Swaps in an antibody Fv against a bacterial nuclease domain

The target is a bacterial Phage-Barnase-EndoU-ColicinE5/D-RelE like nuclease 3 domain-containing protein.

Target sequence: MFKVKDPRGITVSLSRVCWNNHIIPEHPIMKHFHKEIKQTLEDPDCIFQSKISKTSHLYFRGHTHFKYGHFYLLVVVEIKVHHGYVKTSFPVYNLSKGGELLWKKD

Starting Fv, with heavy and light chains each numbered sequentially: VH: EVQLVESGGGLVQPGGSLRLSCAASGFGFSFYYIHWVRQAPGKGLEWVARILASEDYTRYADSVKGRFTISADTSKNTAYLQMNSLRAEDTAVYYCAKERGLSSLEPIDVWGQGTLVTVSS VL: DIQMTQSPSSLSASVGDRVTITCRASQDINYYGIDMLAWYQQKPGKAPKLLIYWADNLQSGVPSRFSGSGSGTDFTLTISSLQPEDFATYYCQQSYSKSPTFGQGTKVEIK

A model of the two together, with the target as the first chain:
């Protein structure tokens, strides 16, 4: 479990329940990318609004790994008033073609 | 170049056993989902099983659960399908296939040539 | 299991025709904004080939006459101008669940 601030100043947390009961069982490769979730929340390349849930924000960050190569990490965050809660995370080949762009680095 | 090559198909009697191999090259084998998909003569595609080799994380179609075992040897970059208690309806071309990316959400993008399994008395 | 139903099961068309194939999932297959639907082409004696991923994304190297559309439970593959090399069977596939499933296939015959 950790809490971090995203570039918009929103505090986002990852709970042990989400990690152990949702992320790892659904996406076993993610056991190697715990640090990358934190990096993606703190320093995303971009953040999109989900087109199916207005309170879900999609954080994307590119990663280059010696062993796993190049991938984007998607972190799905549920936004409540002053705090975000990680819902899930998994690697993707391409960025989402989803909803509104909310934030972009540079 | 990404390649998957199946082998081990052949003729087997009902109740018999056969082991298929899928030799992989050109990618980080243990970090991608590998699937077995079969196609009976003149029929459509049927998903059989999948494995993420680095985690020994497996899933099976209900039609083969308890009879088939998917496994992997990461030192040989090879996936296996152990088929036991074979039935006539298991007769098919068996393809191995790879997901494009590191998650089960990516499409299958590379397929092997297939190996024929015939279960007949 | 998520059932994938294709329509039609077969069709005949002439070169240059617009061809439409549909696929219906037994439940919504949208995963956090991604429709988990792929289309494959299979020619006789060959392995399937990926055409479309995530409902409407064209795989690299696939001709632009192929396109995908739809969301949720209802999806369509369109061939805008049928070519002789498009004689094949087409399959949709969901990857939403841990147990992927294919549609039963649609055979496209060139008149």
């Amino acid at each position: 479990m950790f809490k971090v601030k995203d570039p918009r100043g929103i505090t986002v947390s990852l709970s042990r329940v989400c990690w152990n009961n949702h992320i790892i069982p659904e996406h076993p490769i993610m056991k190697h990318f715990h640090k990358e979730i934190k990096q993606t929340l703190e320093d995303p390349d971009c953040i999109f609004q989900s087109k199916i849930s207005k309170t879900s924000h999609l954080y994307f960050r590119g990663h280059t790994h010696f062993k796993y190569g190049h991938f984007y990490l998607l972190v799905v965050v549920e936004i409540k008033v002053h705090h975000g809660y990680v819902k899930t995370s998994f690697p993707v080949y391409n960025l989402s073609k989803g909803g509104e762009l909310l934030w972009k680095k540079d | 170049e990404v390649q998957l090559v199946e082998s081990g198909g052949g003729l087997v009697q009902p109740g018999g056993s056969l082991r298929l191999s899928c030799a992989a090259s050109g990618f980080g084998f243990s970090f991608y989902y590998i699937h077995w998909v079969r196609q009976a003569p003149g029929k459509g595609l049927e998903w059989v099983a999948r494995i993420l080799a680095s985690e020994d994380y497996t899933r099976y179609a209900d039609s083969v659960k308890g009879r088939f075992t998917i496994s992997a040897d990461t030192s040989k970059n090879t996936a296996y399908l152990q088929m036991n208690s074979l039935r006539a309806e298991d007769t098919a071309v068996y393809y191995c296939a790879k997901e494009r990316g590191l998650s089960s959400l990516e499409p299958i993008d590379v397929w092997g040539q297939g190996t024929l399994v015939t279960v007949s008395s | 299991d998520i059932q994938m139903t294709q329509s039609p099961s077969s069709l005949s068309a002439s070169v240059g025709d617009r061809v439409t194939i549909t696929c219906r999932a037994s439940q919504d297959i949208n995963y956090y904004g991604i429709d988990m639907l792929a289309w494959y082409q299979q020619k006789p004696g060959k392995a399937p080939k990926l055409l479309i991923y995530w409902a409407d994304n064209l795989q690299s190297g696939v001709p632009s006459r192929f396109s995908g559309s739809g969301s949720g439970t209802d999806f369509t593959l369109t061939i805008s101008s049928l070519q002789p090399e498009d004689f094949a069977t087409y399959y949709c596939q969901q990857s939403y669940s841990k147990s992927p499933t294919f549609g039963q296939g649609t055979k496209v015959e060139i008149k």

Every structure here, and every verdict on whether a swap helps, harms or preserves binding, is computed rather than measured.

True or false: relative to the starting design, heavy S103T with light N30F/Y32D/K98G is predicted to favor binding. False; it is predicted to disfavor it. The swaps fall in CDR-H3, CDR-L1 and CDR-L3, but neither design settles reliably on the target, so there are no contacts to explain the drop. The starting design remains the baseline.

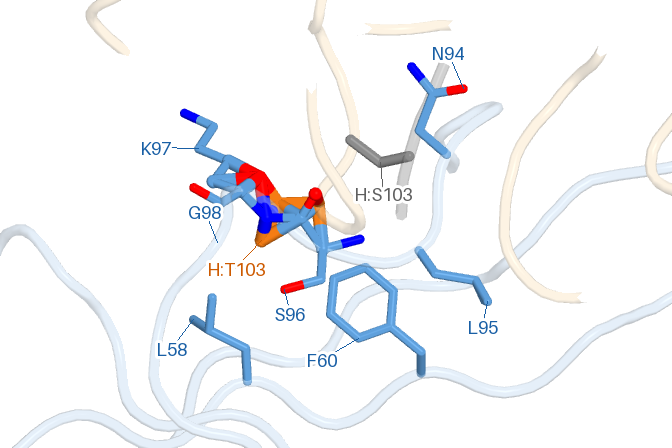
Heavy S103T near target Asn94, Leu95 and Ser96, with the old binder laid onto the new pose, the old side chain gray, the new one orange and target residues blue. Each close-up shows one of several predicted models, with close polar atoms joined by dashes; the description keeps to bonds found in a majority of the models.

Is the heavy S103G variant predicted to bind the target more strongly? Yes, far more strongly. The Fv now takes up a well-defined position, with heavy Gly103 in CDR-H3 just grazing target Ile29. So light a touch can hardly supply the gain. More likely, losing the side chain frees space or lets the loop bend so that its neighbors fit. This variant becomes the baseline.

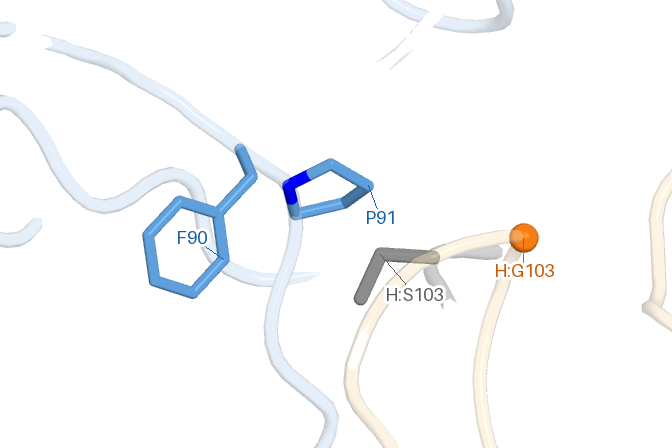
Heavy S103G with target Phe90 and Pro91.

Does the heavy F31D/E55Q/G103I/S104L variant show enhanced predicted affinity over the baseline? No, it is greatly diminished, and the model can no longer place the Fv with confidence. In the baseline, heavy Phe31 rests on target Lys67 and Tyr68, heavy Glu55 forms a salt bridge with target Lys31, and heavy Ser104 hydrogen-bonds to target His27. The swaps remove the ring, charge and hydroxyl involved while adding bulk at heavy 103, so the blame cannot be assigned to any one.

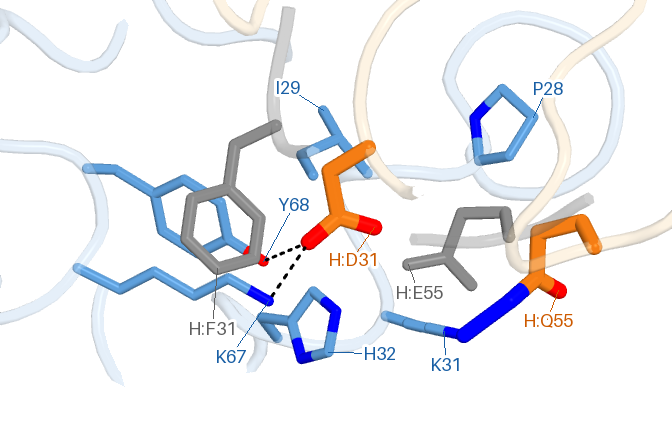
Heavy E55Q and F31D with target Lys31, His32, Lys67 and Tyr68.

After heavy R100S, how well is this binder expected to bind? Probably less well than before. Heavy Arg100 in CDR-H3 lies against target Tyr93, whereas the short serine finds no lasting contact. Light Tyr53 gains packing on target Asn94, but heavy Ser104 loses its packing on target Phe90. In this version of the loop, nothing seems to make up for the arginine, and the baseline stands.

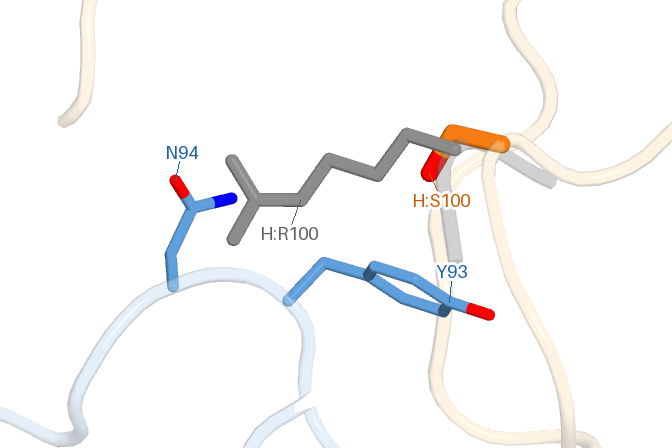
Heavy R100S with target Tyr93 and Asn94.

Does heavy E99H/L105H/E106D with light S95T weaken the predicted interaction? No, the interaction tightens, although the contacts do not show why. Heavy His105 keeps the leucine's packing on target Phe90 but not on target His27. Heavy Asp106 only brushes target Tyr93, where the longer glutamate packed and hydrogen-bonded to the backbone. Heavy 99 and light 95 make no stable target contact before or after. Heavy Ser104 also leaves target Phe90, and light Tyr31 loses a hydrogen bond to target Glu26. The gain belongs to the set, and all four swaps enter the baseline.

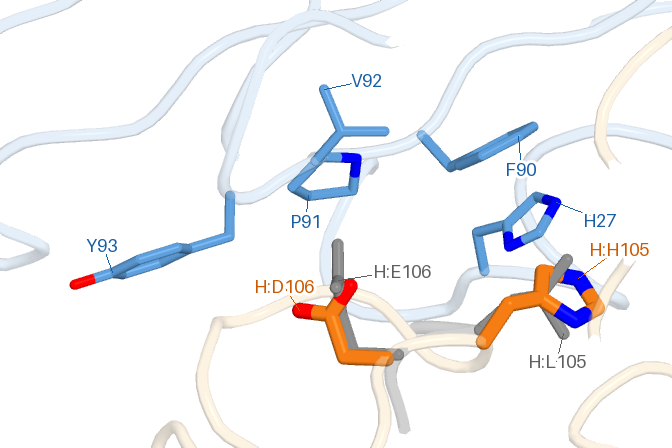
Heavy E106D and L105H with target His27, Phe90 and Tyr93.

How is predicted binding affected by light Y32D? Very negatively. Light Tyr32 in CDR-L1 packs against target Val76, Lys87 and Thr88. Aspartate still reaches these and adds a salt bridge to the lysine, while heavy His105 gains contact with target His27. A plausible reading is that stripping water from a carboxylate beside the nonpolar valine costs more than the salt bridge returns. The tyrosine stays.

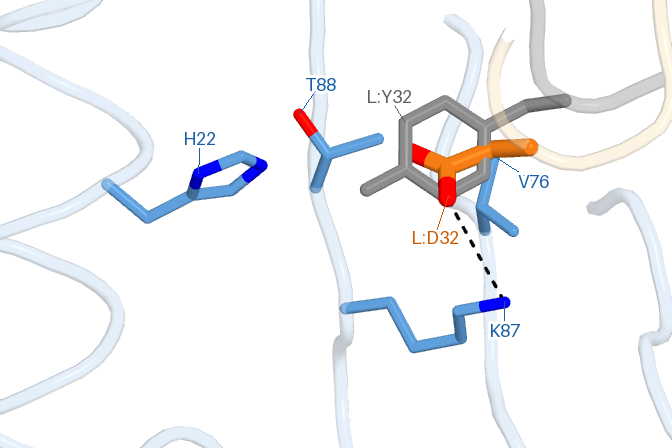
Light Y32D with target Val76, Lys87 and Thr88.

True or false: relative to the baseline, heavy G103D is predicted to favor binding. False; it is predicted to disfavor it. Where glycine only skims target Pro91, aspartate packs on target Phe90 and Pro91 and hydrogen-bonds to target His27. However, heavy Ser104 loses its own bond to that histidine, heavy Glu55 comes off target Pro28, and heavy Tyr57 loses its bond to the backbone of target Pro25. The new side chain seems to make its contacts at the expense of others, so glycine is kept.

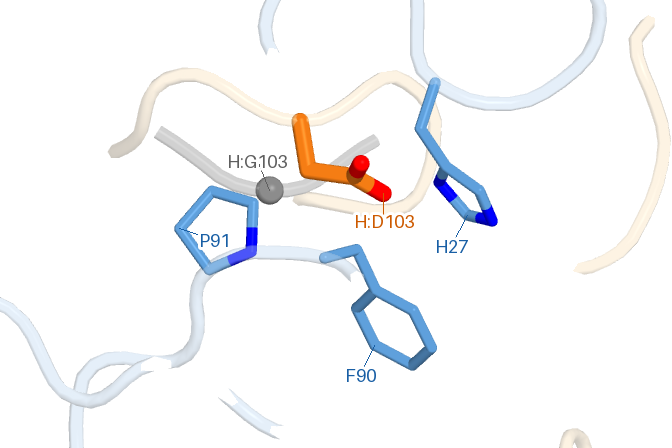
Heavy G103D with target His27, Phe90 and Pro91.

Is the variant with heavy L52N/H105Y and light Y31L/I34F predicted to bind more strongly? No, far more weakly. Light Phe34 reaches target Phe60, Val92 and Asn94 through Ser96, well beyond the isoleucine's faint contacts, and heavy Tyr105 adds packing on target His27. But light Leu31 gives up the tyrosine's hydrogen bond to target His27 and scarcely meets target Phe90, while heavy Asn52 remains marginal. The Fv shifts, breaking the bond from heavy Glu55 to target His32. The larger rings may be pushing it out of place, though no swap is tested alone. None is kept.

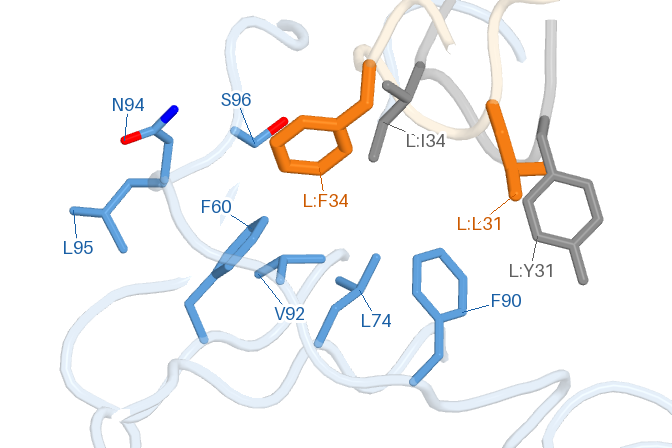
Light I34F and Y31L with target Phe60, Phe90, Val92 and Leu95.

Does the light N30D variant show enhanced predicted affinity over the baseline? No, it is comparable. Asparagine and aspartate have nearly the same shape, and each sits against target Ile52. The added charge finds no partner and carries no evident penalty, so the baseline keeps its asparagine.

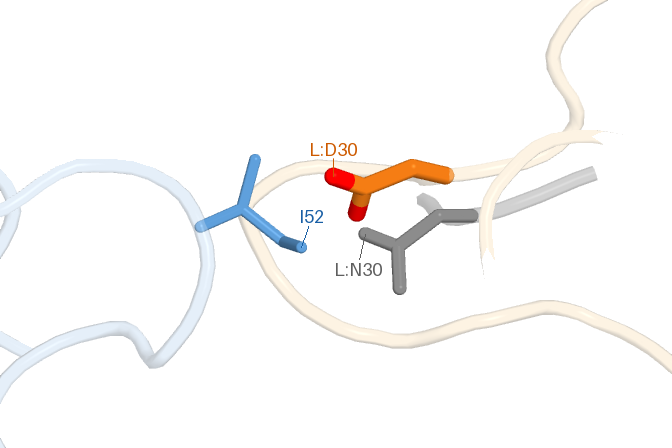
Light N30D with target Ile52.

After heavy L102V/D106L with light Y31F/I34H, how well is this binder expected to bind? Probably far less well than before, and it has no dependable position on the target. In the baseline, heavy Leu102 fits against the nonpolar target residues Ile29, Phe71 and Pro91, which valine may be too short to span. Phenylalanine at light 31 lacks the hydroxyl for bonding to target His27. Heavy Asp106 and light Ile34 had only slight contacts to lose. Any of the swaps could be responsible, and all are dropped.

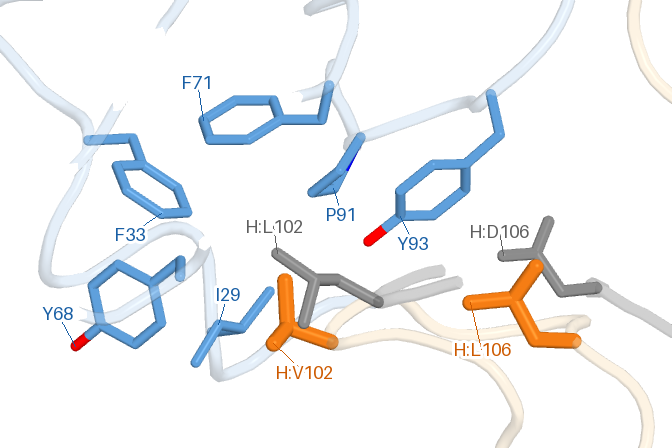
Heavy L102V and D106L with target Ile29, Phe71, Pro91 and Tyr93.

Does light G33I weaken the predicted interaction? Yes, it does. Light Gly33 in CDR-L1 passes lightly over target Ser50, Lys51 and Ile52. Isoleucine packs on target Ser50 and Leu58, and light Asp56 gains a salt bridge with target Lys97. These additions do not account for a loss; perhaps the branched side chain strains a loop shape that glycine adopts easily. The baseline is unchanged.

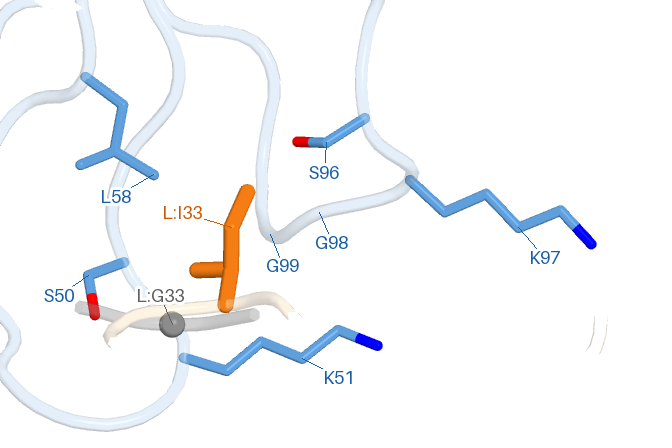
Light G33I with target Ser50, Lys51 and Leu58.

How is predicted binding affected by heavy E55L? Negatively, and by a wide margin. Leucine at this CDR-H2 position preserves the packing on target Pro28 and Lys31, but can form neither the salt bridge to that lysine nor the hydrogen bond to target His32. Heavy Leu102 also slips off target Ile29, and a new bond from light Lys98 to the backbone of target Pro25 does not compensate. The site appears to need the carboxylate, so glutamate stays.

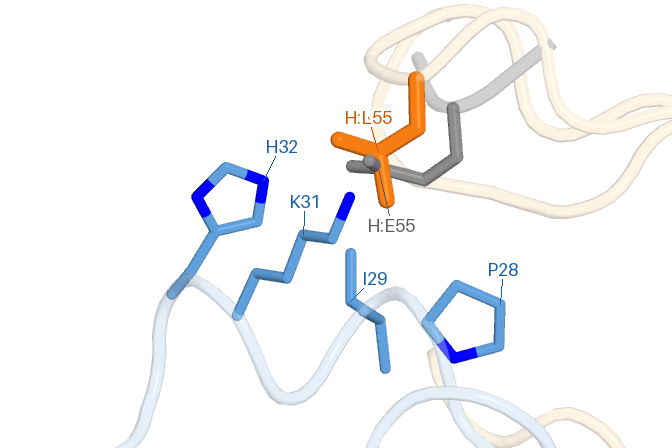
Heavy E55L with target Pro28, Lys31 and His32.

True or false: relative to the baseline, light Y32V is predicted to favor binding. False; binding is predicted to be about the same. Valine keeps the tyrosine's contact with target Val76 and trades target Lys87 and Thr88 for Phe90, while light Tyr31 loses its hold on target His27. Set beside the aspartate result, this suggests that an uncharged, largely nonpolar side chain matters more here than a ring. The baseline retains tyrosine.

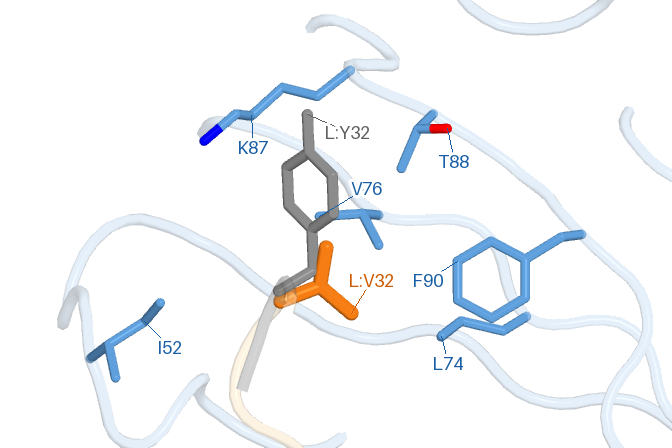
Light Y32V with target Val76, Lys87, Thr88 and Phe90.

Is the heavy S104T variant predicted to bind more strongly? No, it appears comparable. Threonine preserves the serine's hydrogen bond to target His27 and adds another to the backbone of target Glu26. Either small hydroxyl side chain seems to serve, and with no clear benefit from the extra bond, serine remains.

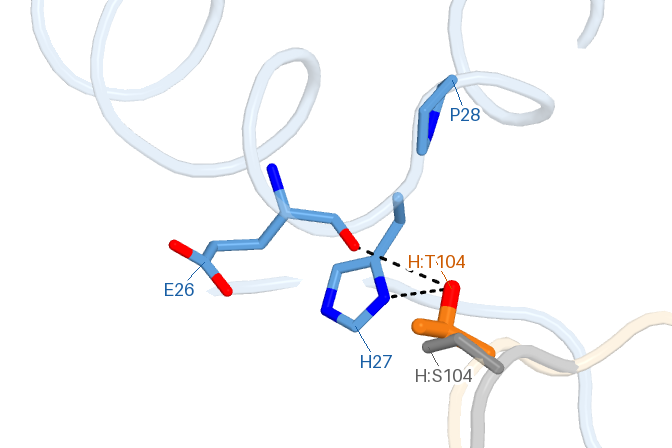
Heavy S104T with target Glu26 and His27.

Does heavy R100S, made on the present baseline, enhance predicted affinity? Yes, greatly. This time serine keeps the arginine's contact with target Tyr93, and heavy Asp106 now packs on target Val92 and Tyr93 and hydrogen-bonds to the tyrosine's backbone. The same swap was unfavorable before heavy E99H/L105H/E106D and light S95T arrived. In the altered loop, removing the bulky arginine may let the short aspartate approach the target. This variant becomes the baseline.

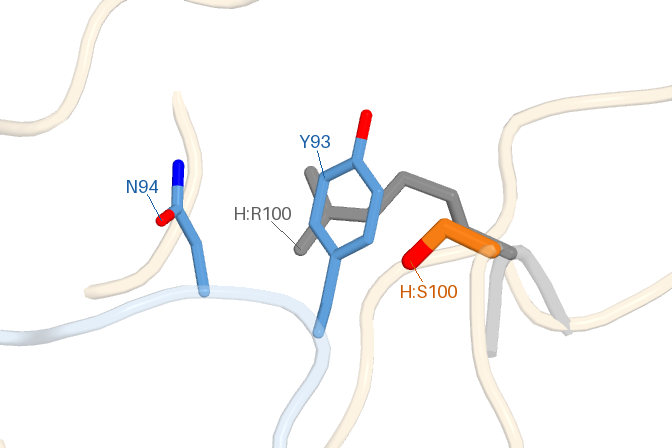
Heavy R100S with target Tyr93 and Asn94.

After heavy F31G, how well is this binder expected to bind? Probably about as well as before. The CDR-H1 ring that lay on target Lys67 and Tyr68 is gone, leaving glycine in glancing contact with target Ile29 and Tyr68, and light Met36 loses its packing on target Phe90. The ring evidently contributes little overall, though it stays in the baseline.

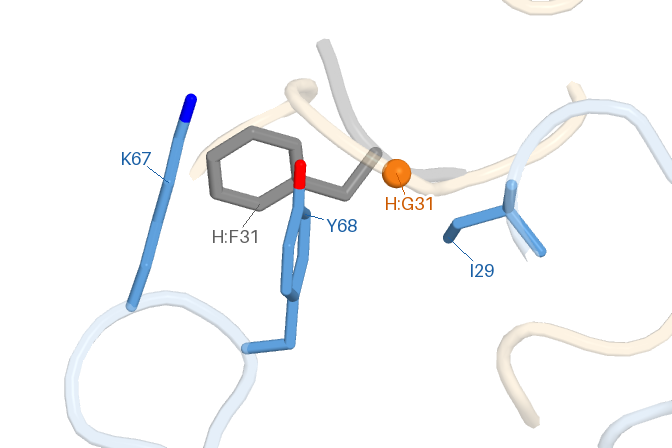
Heavy F31G with target Ile29, Lys67 and Tyr68.

Does heavy G103L weaken the predicted interaction? Yes, severely. Glycine sits just within reach of target Pro91, but with leucine the model finds no convincing placement for the Fv. Together with the serine and aspartate results, this points to a spot that needs glycine's small size or flexibility. Glycine is retained.

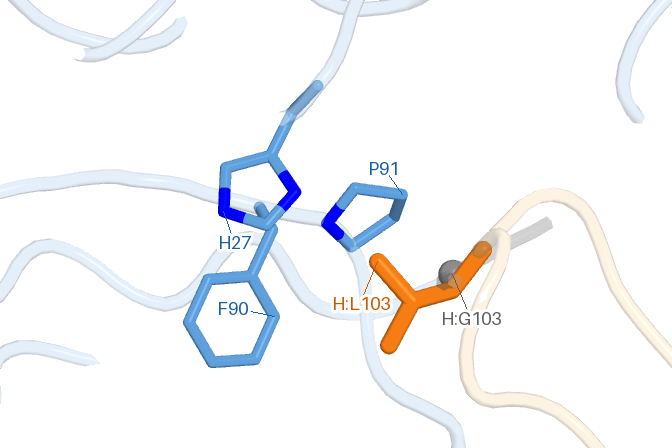
Heavy G103L with target His27, Phe90 and Pro91.

How is predicted binding affected by light I34L? It isn't, really. Isoleucine packs on target Ser96, while leucine only grazes target Leu74 and Ser96. Light Asn57 gains a hydrogen bond to that serine, but heavy Tyr57, light Met36 and light Trp54 lose contacts with target Pro25, Phe90 and Asn94, respectively. The changes seem to balance, and isoleucine stays.

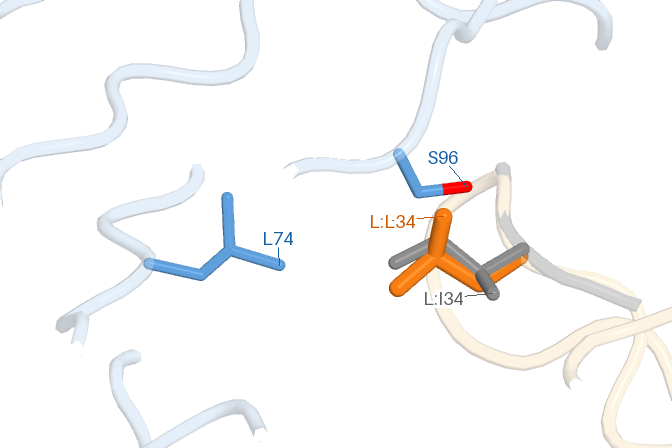
Light I34L with target Leu74 and Ser96.

The best design overall carries heavy E99H/R100S/S103G/L105H/E106D and light S95T. It has a confidently modelled interface and is predicted to bind far better than the start.

Final sequence: VH: EVQLVESGGGLVQPGGSLRLSCAASGFGFSFYYIHWVRQAPGKGLEWVARILASEDYTRYADSVKGRFTISADTSKNTAYLQMNSLRAEDTAVYYCAKHSGLGSHDPIDVWGQGTLVTVSS VL: DIQMTQSPSSLSASVGDRVTITCRASQDINYYGIDMLAWYQQKPGKAPKLLIYWADNLQSGVPSRFSGSGSGTDFTLTISSLQPEDFATYYCQQTYSKSPTFGQGTKVEIK

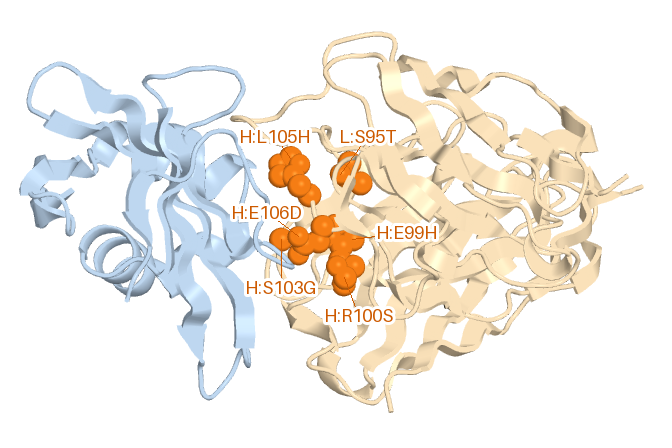
The whole final complex, with the target pale blue, the binder pale orange and side chains that differ from the start as orange spheres.

What does this target want from a binder? The predictions most clearly favor glycine at heavy 103 and glutamate at heavy 55, facing target Lys31 and His32. They favor serine at heavy 100 only in the altered CDR-H3, where heavy Asp106 can reach the backbone of target Tyr93. Serine or threonine at heavy 104 supplies a hydrogen bond to target His27, and tyrosine or valine at light 32 covers target Val76.

Other contacts in the best model were never isolated by a single swap. Nonpolar heavy Leu102 meets target Ile29, Phe71 and Pro91, and the rings of heavy His105 and light Tyr31 lie on target Phe90. Aromatic light Tyr53 and Trp54 cover target Tyr93 and Asn94, while light Asp35 and Lys98 pair with target Lys51 and Glu26, respectively. Heavy 31, light 30 and light 34 each tolerate the single swap tried there.

The predictions argue against adding a side chain at heavy 103, bulk at light 33, a negative charge at light 32 or a nonpolar residue at heavy 55. They favor small residues that let the loops settle, and show that extra contacts alone are a poor guide to a better design.